The target is the bacterial UPF0235 protein VMP03_15980, or possibly one domain of it.

Target sequence: MAGEGVWRVGGDLLLDVRLTPRADRDRIDGPSTLSDDATVLAVRVRAVPEDGKANAALTMLLAKALGLPKSRVTLETGATQRRKTLRIADADDAVEAAVRALLAR

Starting minibinder: NEREREEYEQEEQQNVNGFYQRAMQMYQEYQRRRGQGGQQQQRELRELRDYLRFLLFRVRRMFRFFPHLRLRYHRLYMTLLRIERELQ

Computed backbone of the complex, before any changes:
Amino acid sequence: MAGEGVWRVGGDLLLDVRLTPRADRDRIDGPSTLSDDATVLAVRVRAVPEDGKANAALTMLLAKALGLPKSRVTLETGATQRRKTLRIADADDAVEAAVRALLAR
Amino acid sequence: NEREREEYEQEEQQNVNGFYQRAMQMYQEYQRRRGQGGQQQQRELRELRDYLRFLLFRVRRMFRFFPHLRLRYHRLYMTLLRIERELQ
């Protein structure tokens, strides 16, 4: 099942991301394959990595892209790492389809 | 390059440790509340099952880089089986 990177846990989704801070723009770039053959969503943000600013920009960018309130997208793991996992709360089938569309770009 | 690959692999091991800590916390909370029943406890148990399945998937991918994780995988798998029996 190539193209993973998202996993359902109860009513929520876990989404794997690779974040590049200090970029020239905020952008969801699409899928990327890491050295362990994992698929992640590559994301760029202008925000600096210090004091959680890049993490906040990441969750805000994802929430906006999915049409969700900011509070429904939180960081599950990877606060200090480029490879992160986000939690998307209360994700119905439409939200899951939108997330999978981002991973299919 | 090989240095960047090694850094990503180490990051994934740290992430897997975080998932493991979370799963064990969920399991402990479930154990404290055993016998109370109800729709809420069933939802919590299903969420734990899903999280353990996710964690097992992540740990299995790490075997070729960190073979010592096979014992952790086995312990998680046995925990998952216990949870699945409780849901039946």

All structures and binding outcomes here are computed by a model rather than measured.

Round 1 puts glutamate in place of Gln14, in the binder's first helix. The variant is about as good a predicted binder as the starting design, which remains the current lead. Both side chains hydrogen-bond to the target's Gln81, so this contact appears to accept either an amide or a carboxylate.

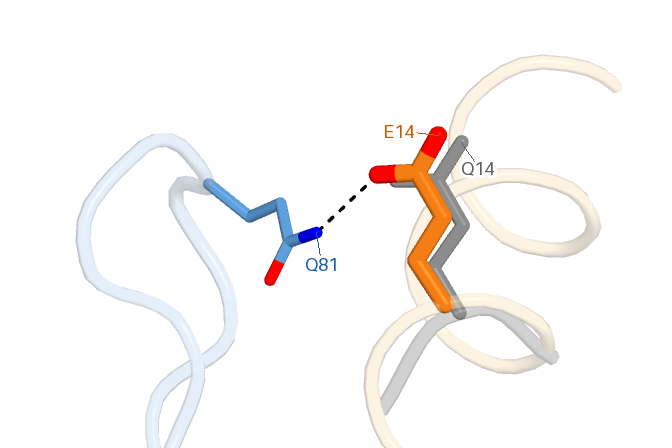
Glutamate in place of Gln14 beside target Gln81, with the old side chain gray, the new one orange and target residues blue. Each close-up shows one of several predicted models, with close polar atoms joined by dashes; some don't hold up in repeat predictions, and the text doesn't count them.

Round 2 tries lysine in place of Phe19, also in helix 1, and gives a much poorer predicted binder. The phenylalanine ring rests on the target's Thr77 and Thr85, while the lysine variant cannot be placed reliably on the target. A flexible, charged side chain is probably a poor substitute for a flat, nonpolar cover over these strand residues.

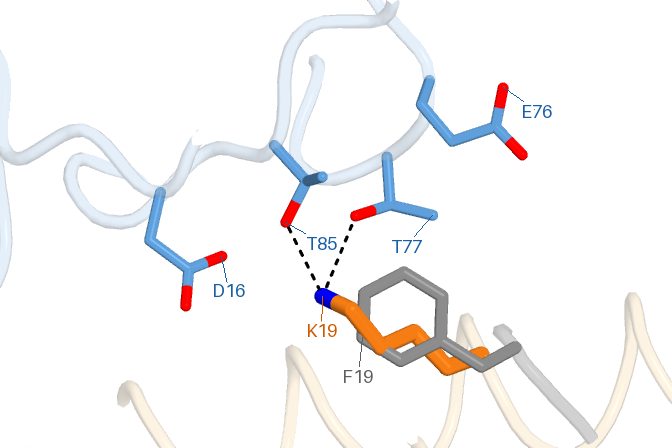
Lysine in place of Phe19, with target Asp16, Glu76, Thr77 and Thr85.

Round 3 places leucine in place of Glu84, in helix 3. This is a much better predicted binder and becomes the current lead. Neither residue keeps up any contact with the target. Elsewhere, binder Tyr8, Tyr51 and Phe65 gain packing against target Ser35, Glu76 and Asp37 respectively, while binder Gln14 loses its hydrogen bond to target Gln81. Leucine favors helices and may help the binder's fold settle, but no direct contact explains the gain.

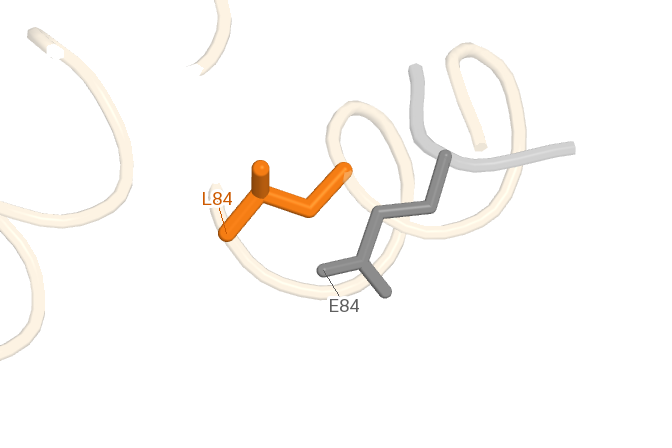
Leucine in place of Glu84, with the old binder laid onto the new pose and no target residue near enough to draw.

In round 4, tyrosine in place of Phe57 in helix 2 makes a poorer predicted binder than the current lead. Either ring lies against the target's Trp7, although binder Glu11 loses a backbone hydrogen bond to target Gln81. The added hydroxyl may be unwelcome at a nonpolar contact, but the local packing offers no clear explanation.

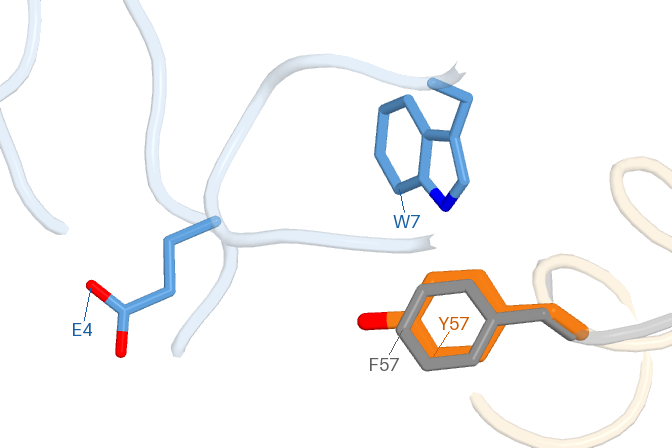
Tyrosine in place of Phe57, with target Glu4 and Trp7.

Round 5 tests glutamine in place of Glu12, in helix 1, and the result is a far poorer predicted binder. Glutamate forms a salt bridge with the target's Arg83, which glutamine only grazes. Binder Asn15 also loses its hydrogen bond to target Thr77, and binder Tyr8 comes away from target Leu34. Since glutamine and glutamate are similar in size, the missing charge is the likely cause.

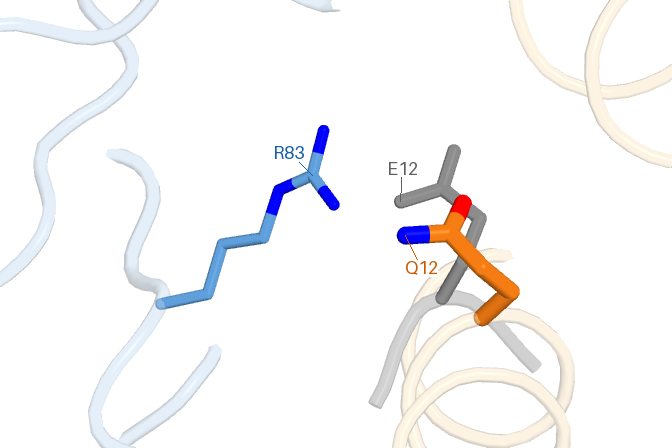
Glutamine in place of Glu12, beside target Arg83.

Round 6 introduces tryptophan in place of Phe66, in a binder loop. It is a poorer predicted binder, so phenylalanine stays. Both rings sit against the target's Asp36, and at target Gln81 a hydrogen bond from binder Gln14 replaces the backbone bond from binder Glu11. The larger ring may nudge the pose, though the contacts leave the reason uncertain.

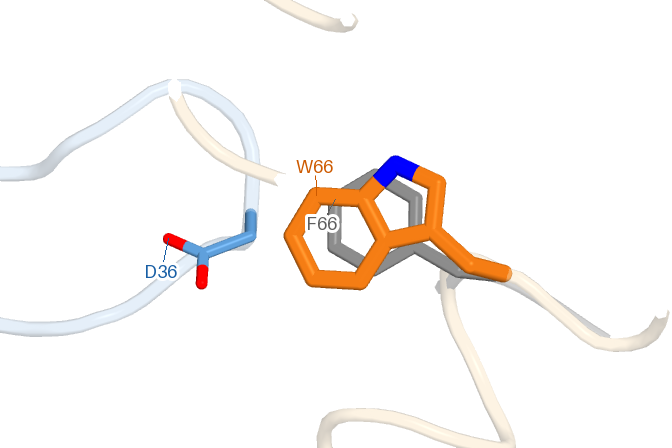
Tryptophan in place of Phe66, beside target Asp36.

The change in round 7 is tyrosine in place of Arg58, in helix 2. A much poorer predicted binder results. Arginine makes a salt bridge to the target's Asp16, despite lying near the positive target Arg83, whereas tyrosine hardly engages either residue. Binder Tyr51 also loses its packing on target Glu76. The salt bridge seems to be worth more than any relief from the nearby like charge.

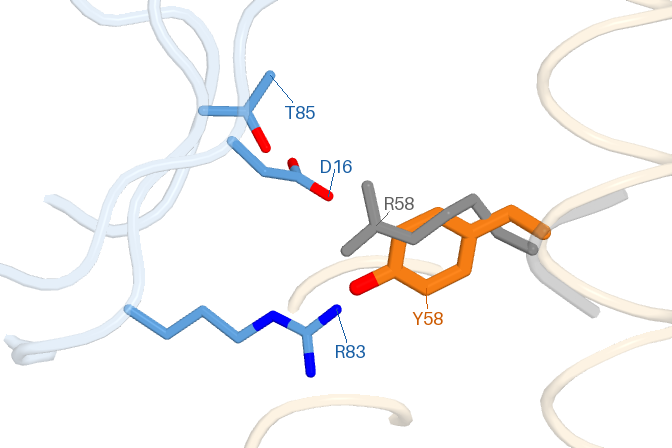
Tyrosine in place of Arg58, with target Asp16, Arg83 and Thr85.

Round 8, with tyrosine in place of Asn15 in helix 1, yields a far poorer predicted binder. Asparagine hydrogen-bonds to the target's Thr77 and Gln81. Tyrosine instead spreads over target Thr77, Gly78, Gln81 and Arg83 and bonds to the Arg83 backbone, while binder Tyr8 loses its packing on target Arg18. Broader contact apparently cannot replace the fit of a small, polar side chain here.

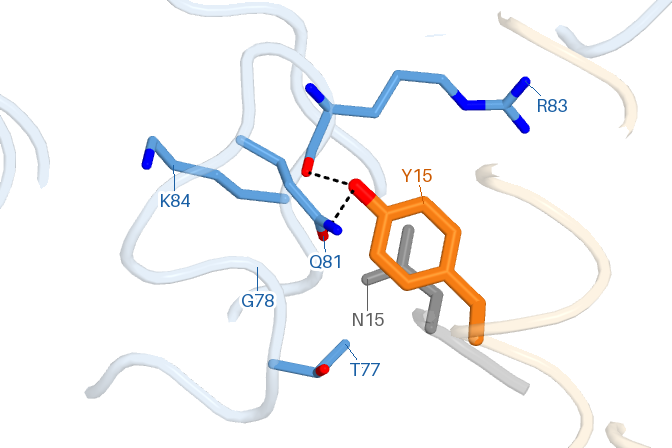
Tyrosine in place of Asn15, among target Thr77, Gly78, Gln81, Arg83 and Lys84.

Round 9 puts methionine in place of Tyr51, in helix 2. The variant is a much poorer predicted binder. Tyrosine lies against the target's Val9, Leu14 and Glu76 and also hydrogen-bonds to Glu76, but methionine keeps only the Leu14 contact. The site probably suits tyrosine because its ring covers a hydrophobic patch while its hydroxyl reaches the adjoining acid.

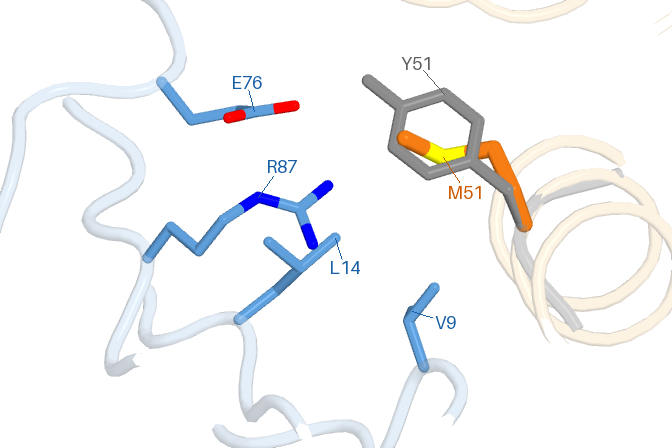
Methionine in place of Tyr51, with target Val9, Leu14, Glu76 and Arg87.

Round 10 tries glutamine in place of Arg58 and produces a far poorer predicted binder. Hydrogen bonds to the target's Asp16 and Arg83 replace arginine's salt bridge, and binder Arg61 now pairs with Asp16. Meanwhile, target Glu76 loses its packing with binder Phe19 and its salt bridge with binder Arg22. Neither neutral hydrogen bonds nor a neighboring arginine seems able to stand in for the charged side chain at position 58.

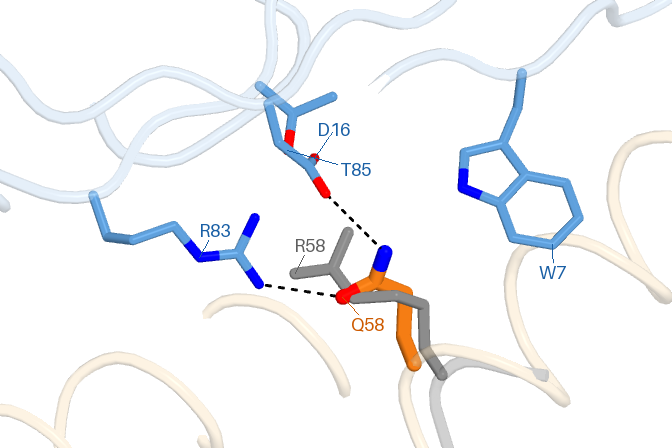
Glutamine in place of Arg58, with target Trp7, Asp16, Arg83 and Thr85.

Round 11 tests aspartate in place of Tyr8, in helix 1. It is a better predicted binder, and the current lead now carries both Asp8 and Leu84. Tyrosine hydrogen-bonds to the target's Arg18 and rests on Arg18, Leu34 and Ser35, whereas aspartate bonds to the side chain and backbone of Ser35. Binder Glu11 and Glu12 gain contacts with target Arg83, and binder Arg61 gains a salt bridge to target Asp36. The shorter residue may let these neighbors seat more closely.

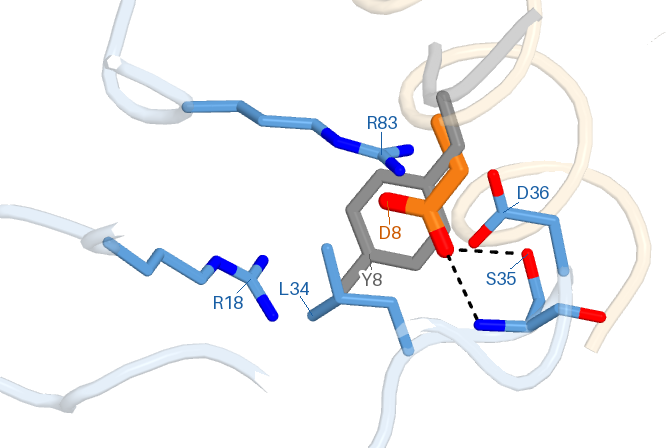
Aspartate in place of Tyr8, with target Arg18, Leu34, Ser35, Asp36 and Arg83.

In round 12, glycine in place of Glu11 in helix 1 gives a comparable predicted binder, and the current lead stands. Glutamate packs against the target's Gln81 and Arg83 and makes backbone hydrogen bonds along Gln81 to Arg83, a stretch that glycine only brushes. New contacts may compensate, including a salt bridge from binder Glu7 to target Arg18 and packing of binder Gln14 on Gln81. Even a well-connected residue can be dispensable in the model.

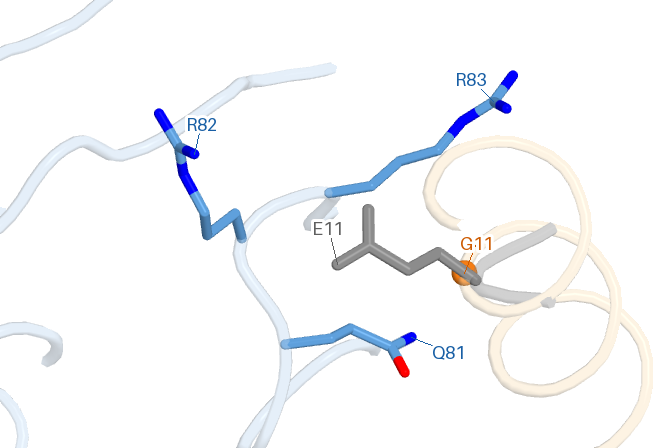
Glycine in place of Glu11, with target Gln81, Arg82 and Arg83.

Round 13 introduces aspartate in place of Glu7, in helix 1. This is neither a better nor a poorer predicted binder, and it is not kept. The shorter acid still forms the salt bridge with the target's Arg82, suggesting that this loop arginine can accommodate either length.

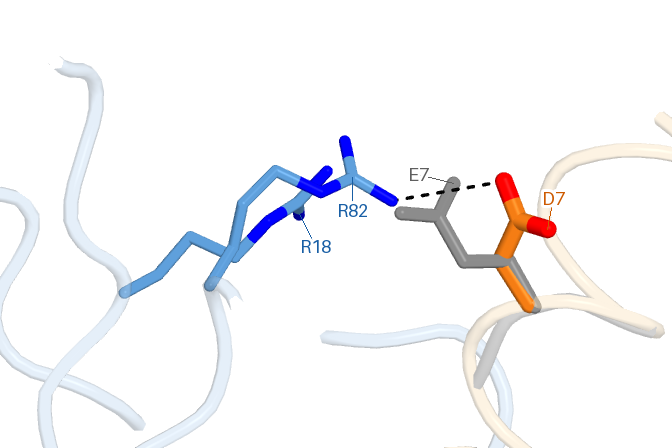
Aspartate in place of Glu7, with target Arg18 and Arg82.

Round 14 reverses the charge, with arginine in place of Glu7. The variant is about as good a predicted binder as the current lead, which is retained. The salt bridge to the target's Arg82 gives way to packing between like-charged side chains. Binder Glu4 and Glu11 form new salt bridges with Arg82, which may offset the loss.

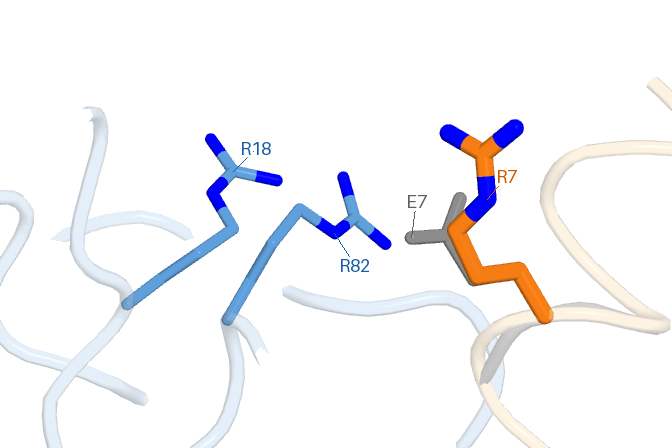
Arginine in place of Glu7, with target Arg18 and Arg82.

Round 15 also reverses a charge, with glutamate in place of Arg58. This is a much poorer predicted binder, and the model finds no trustworthy arrangement for the complex. In the current lead's pose, the change would set an acid beside the target's Asp16, presumably turning a salt bridge into repulsion that nearby target Arg83 cannot make up for.

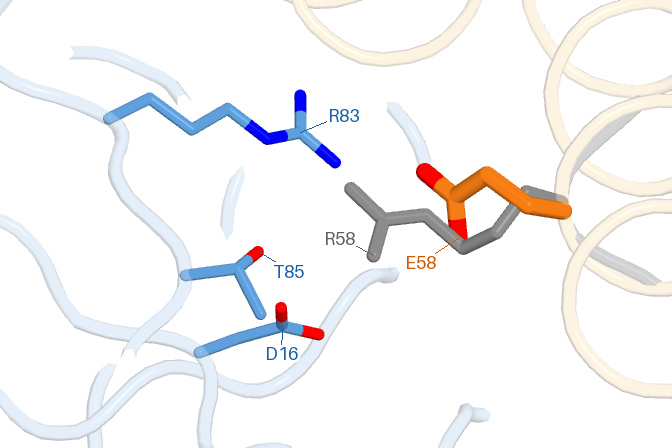
Glutamate in place of Arg58, laid onto the earlier design's pose, with target Asp16, Arg83 and Thr85.

The change in round 16 is aspartate in place of Glu12, and it makes a far poorer predicted binder. Glutamate both packs against the target's Arg83 and forms a salt bridge with it. Aspartate does neither, yet stays near the negative target Asp36, and binder Glu11 loses backbone hydrogen bonds with target Gln81 and Arg83. The charge seems useful only on a side chain long enough to reach its partner.

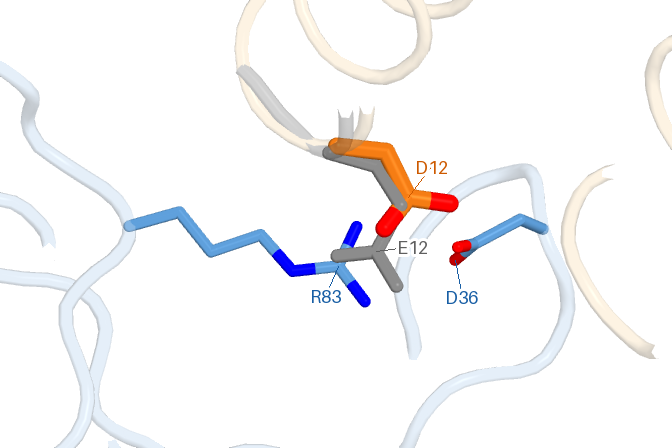
Aspartate in place of Glu12, with target Asp36 and Arg83.

Round 17 puts leucine in place of Arg61, in helix 2. The outcome is a much poorer predicted binder. Leucine preserves the packing on the target's Ala38 and removes a like charge near target Arg83, but it gives up the salt bridge to target Asp36. Binder Glu11 and Glu12 also stop packing against Arg83. The pairing with Asp36 probably helps hold this region together.

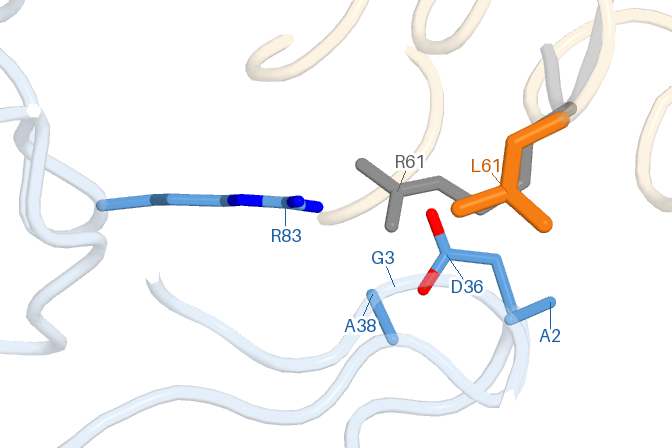
Leucine in place of Arg61, with target Ala2, Gly3, Asp36, Ala38 and Arg83.

Round 18 tries leucine in place of Glu7. It is a similarly good predicted binder, leaving the current lead unchanged. Leucine scarcely meets the target's Arg82, glutamate's former partner, and binder Glu4 and Glu11 again take up salt bridges to it. These neighboring acids may be why position 7 is so tolerant.

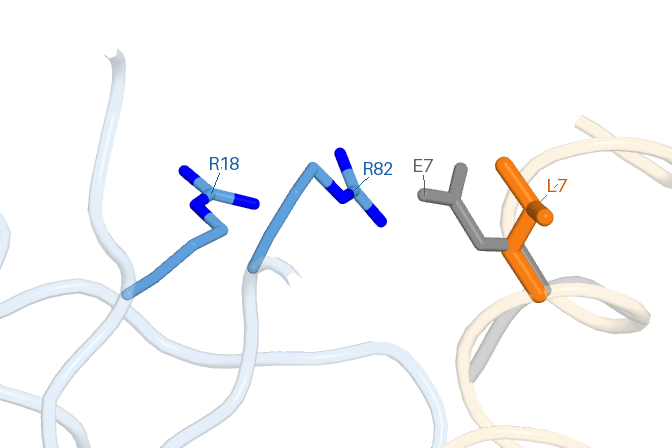
Leucine in place of Glu7, with target Arg18 and Arg82.

Round 19 tests valine in place of Glu12 and gives a poorer predicted binder. The salt bridge to the target's Arg83 is lost, leaving only glancing contact with Arg83 and Asp36. Binder Asn15 also loses hydrogen bonds to target Thr77 and the Gly78 backbone. The missing bridge again fits the decline, though the contacts do not explain why valine costs less than glutamine or aspartate.

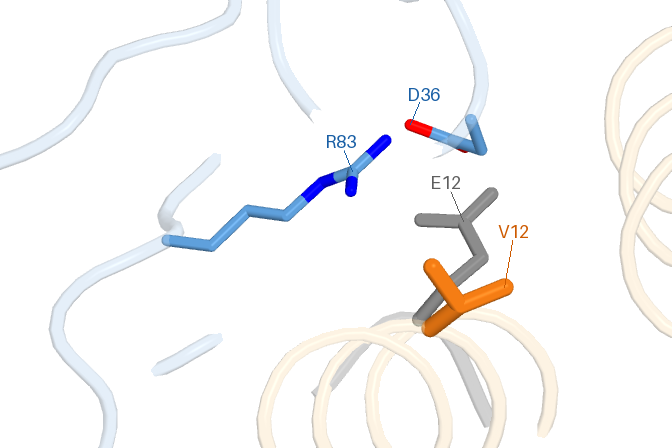
Valine in place of Glu12, with target Asp36 and Arg83.

The best design is the one from round 11, with aspartate in place of Tyr8 and leucine in place of Glu84. It is a much better predicted binder than the starting design, and its interface is modelled with confidence.

Final sequence: NEREREEDEQEEQQNVNGFYQRAMQMYQEYQRRRGQGGQQQQRELRELRDYLRFLLFRVRRMFRFFPHLRLRYHRLYMTLLRILRELQ

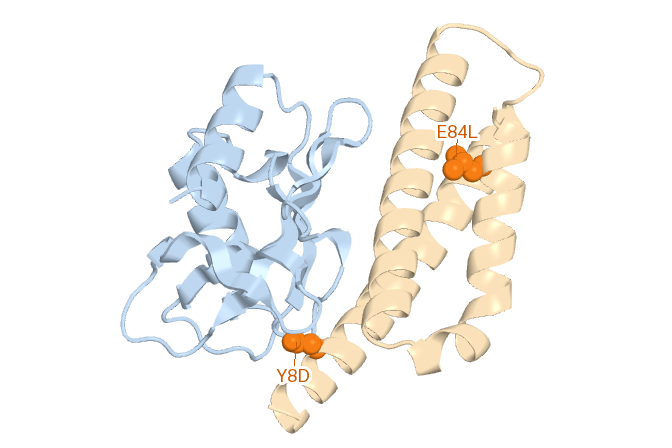
The whole final complex, with the target pale blue, the binder pale orange and the changed side chains, Asp8 and Leu84, as orange spheres.

Against this target, the predictions favor well-placed charges: binder Glu12 reaching target Arg83, binder Arg58 pairing with target Asp16, and binder Arg61 pairing with target Asp36. Each lies near a like charge, yet each does better than every replacement tried. Small polar side chains are preferred to tyrosine at binder position 8, where aspartate bonds to target Ser35, and at position 15, where asparagine bonds to target Thr77 and Gln81.

The predictions also favor aromatic cover on the target's strands, with binder Phe19 over target Thr77 and Thr85, and binder Tyr51 spanning target Val9, Leu14 and Glu76. Phenylalanine is preferred to tyrosine at binder position 57, against target Trp7, and to tryptophan at position 66, against target Asp36. Away from the interface, leucine is strongly favored over glutamate at binder position 84.

Binder positions 7, 11 and 14, which face the target's loop at Gln81 and Arg82, tolerate the changes tried without gaining from them. For predicted binding, the changes to avoid are shortening or neutralizing the binder's Glu12, removing the positive charge at 58 or 61, putting a bulky ring at 15, and giving up the rings at 19 and 51.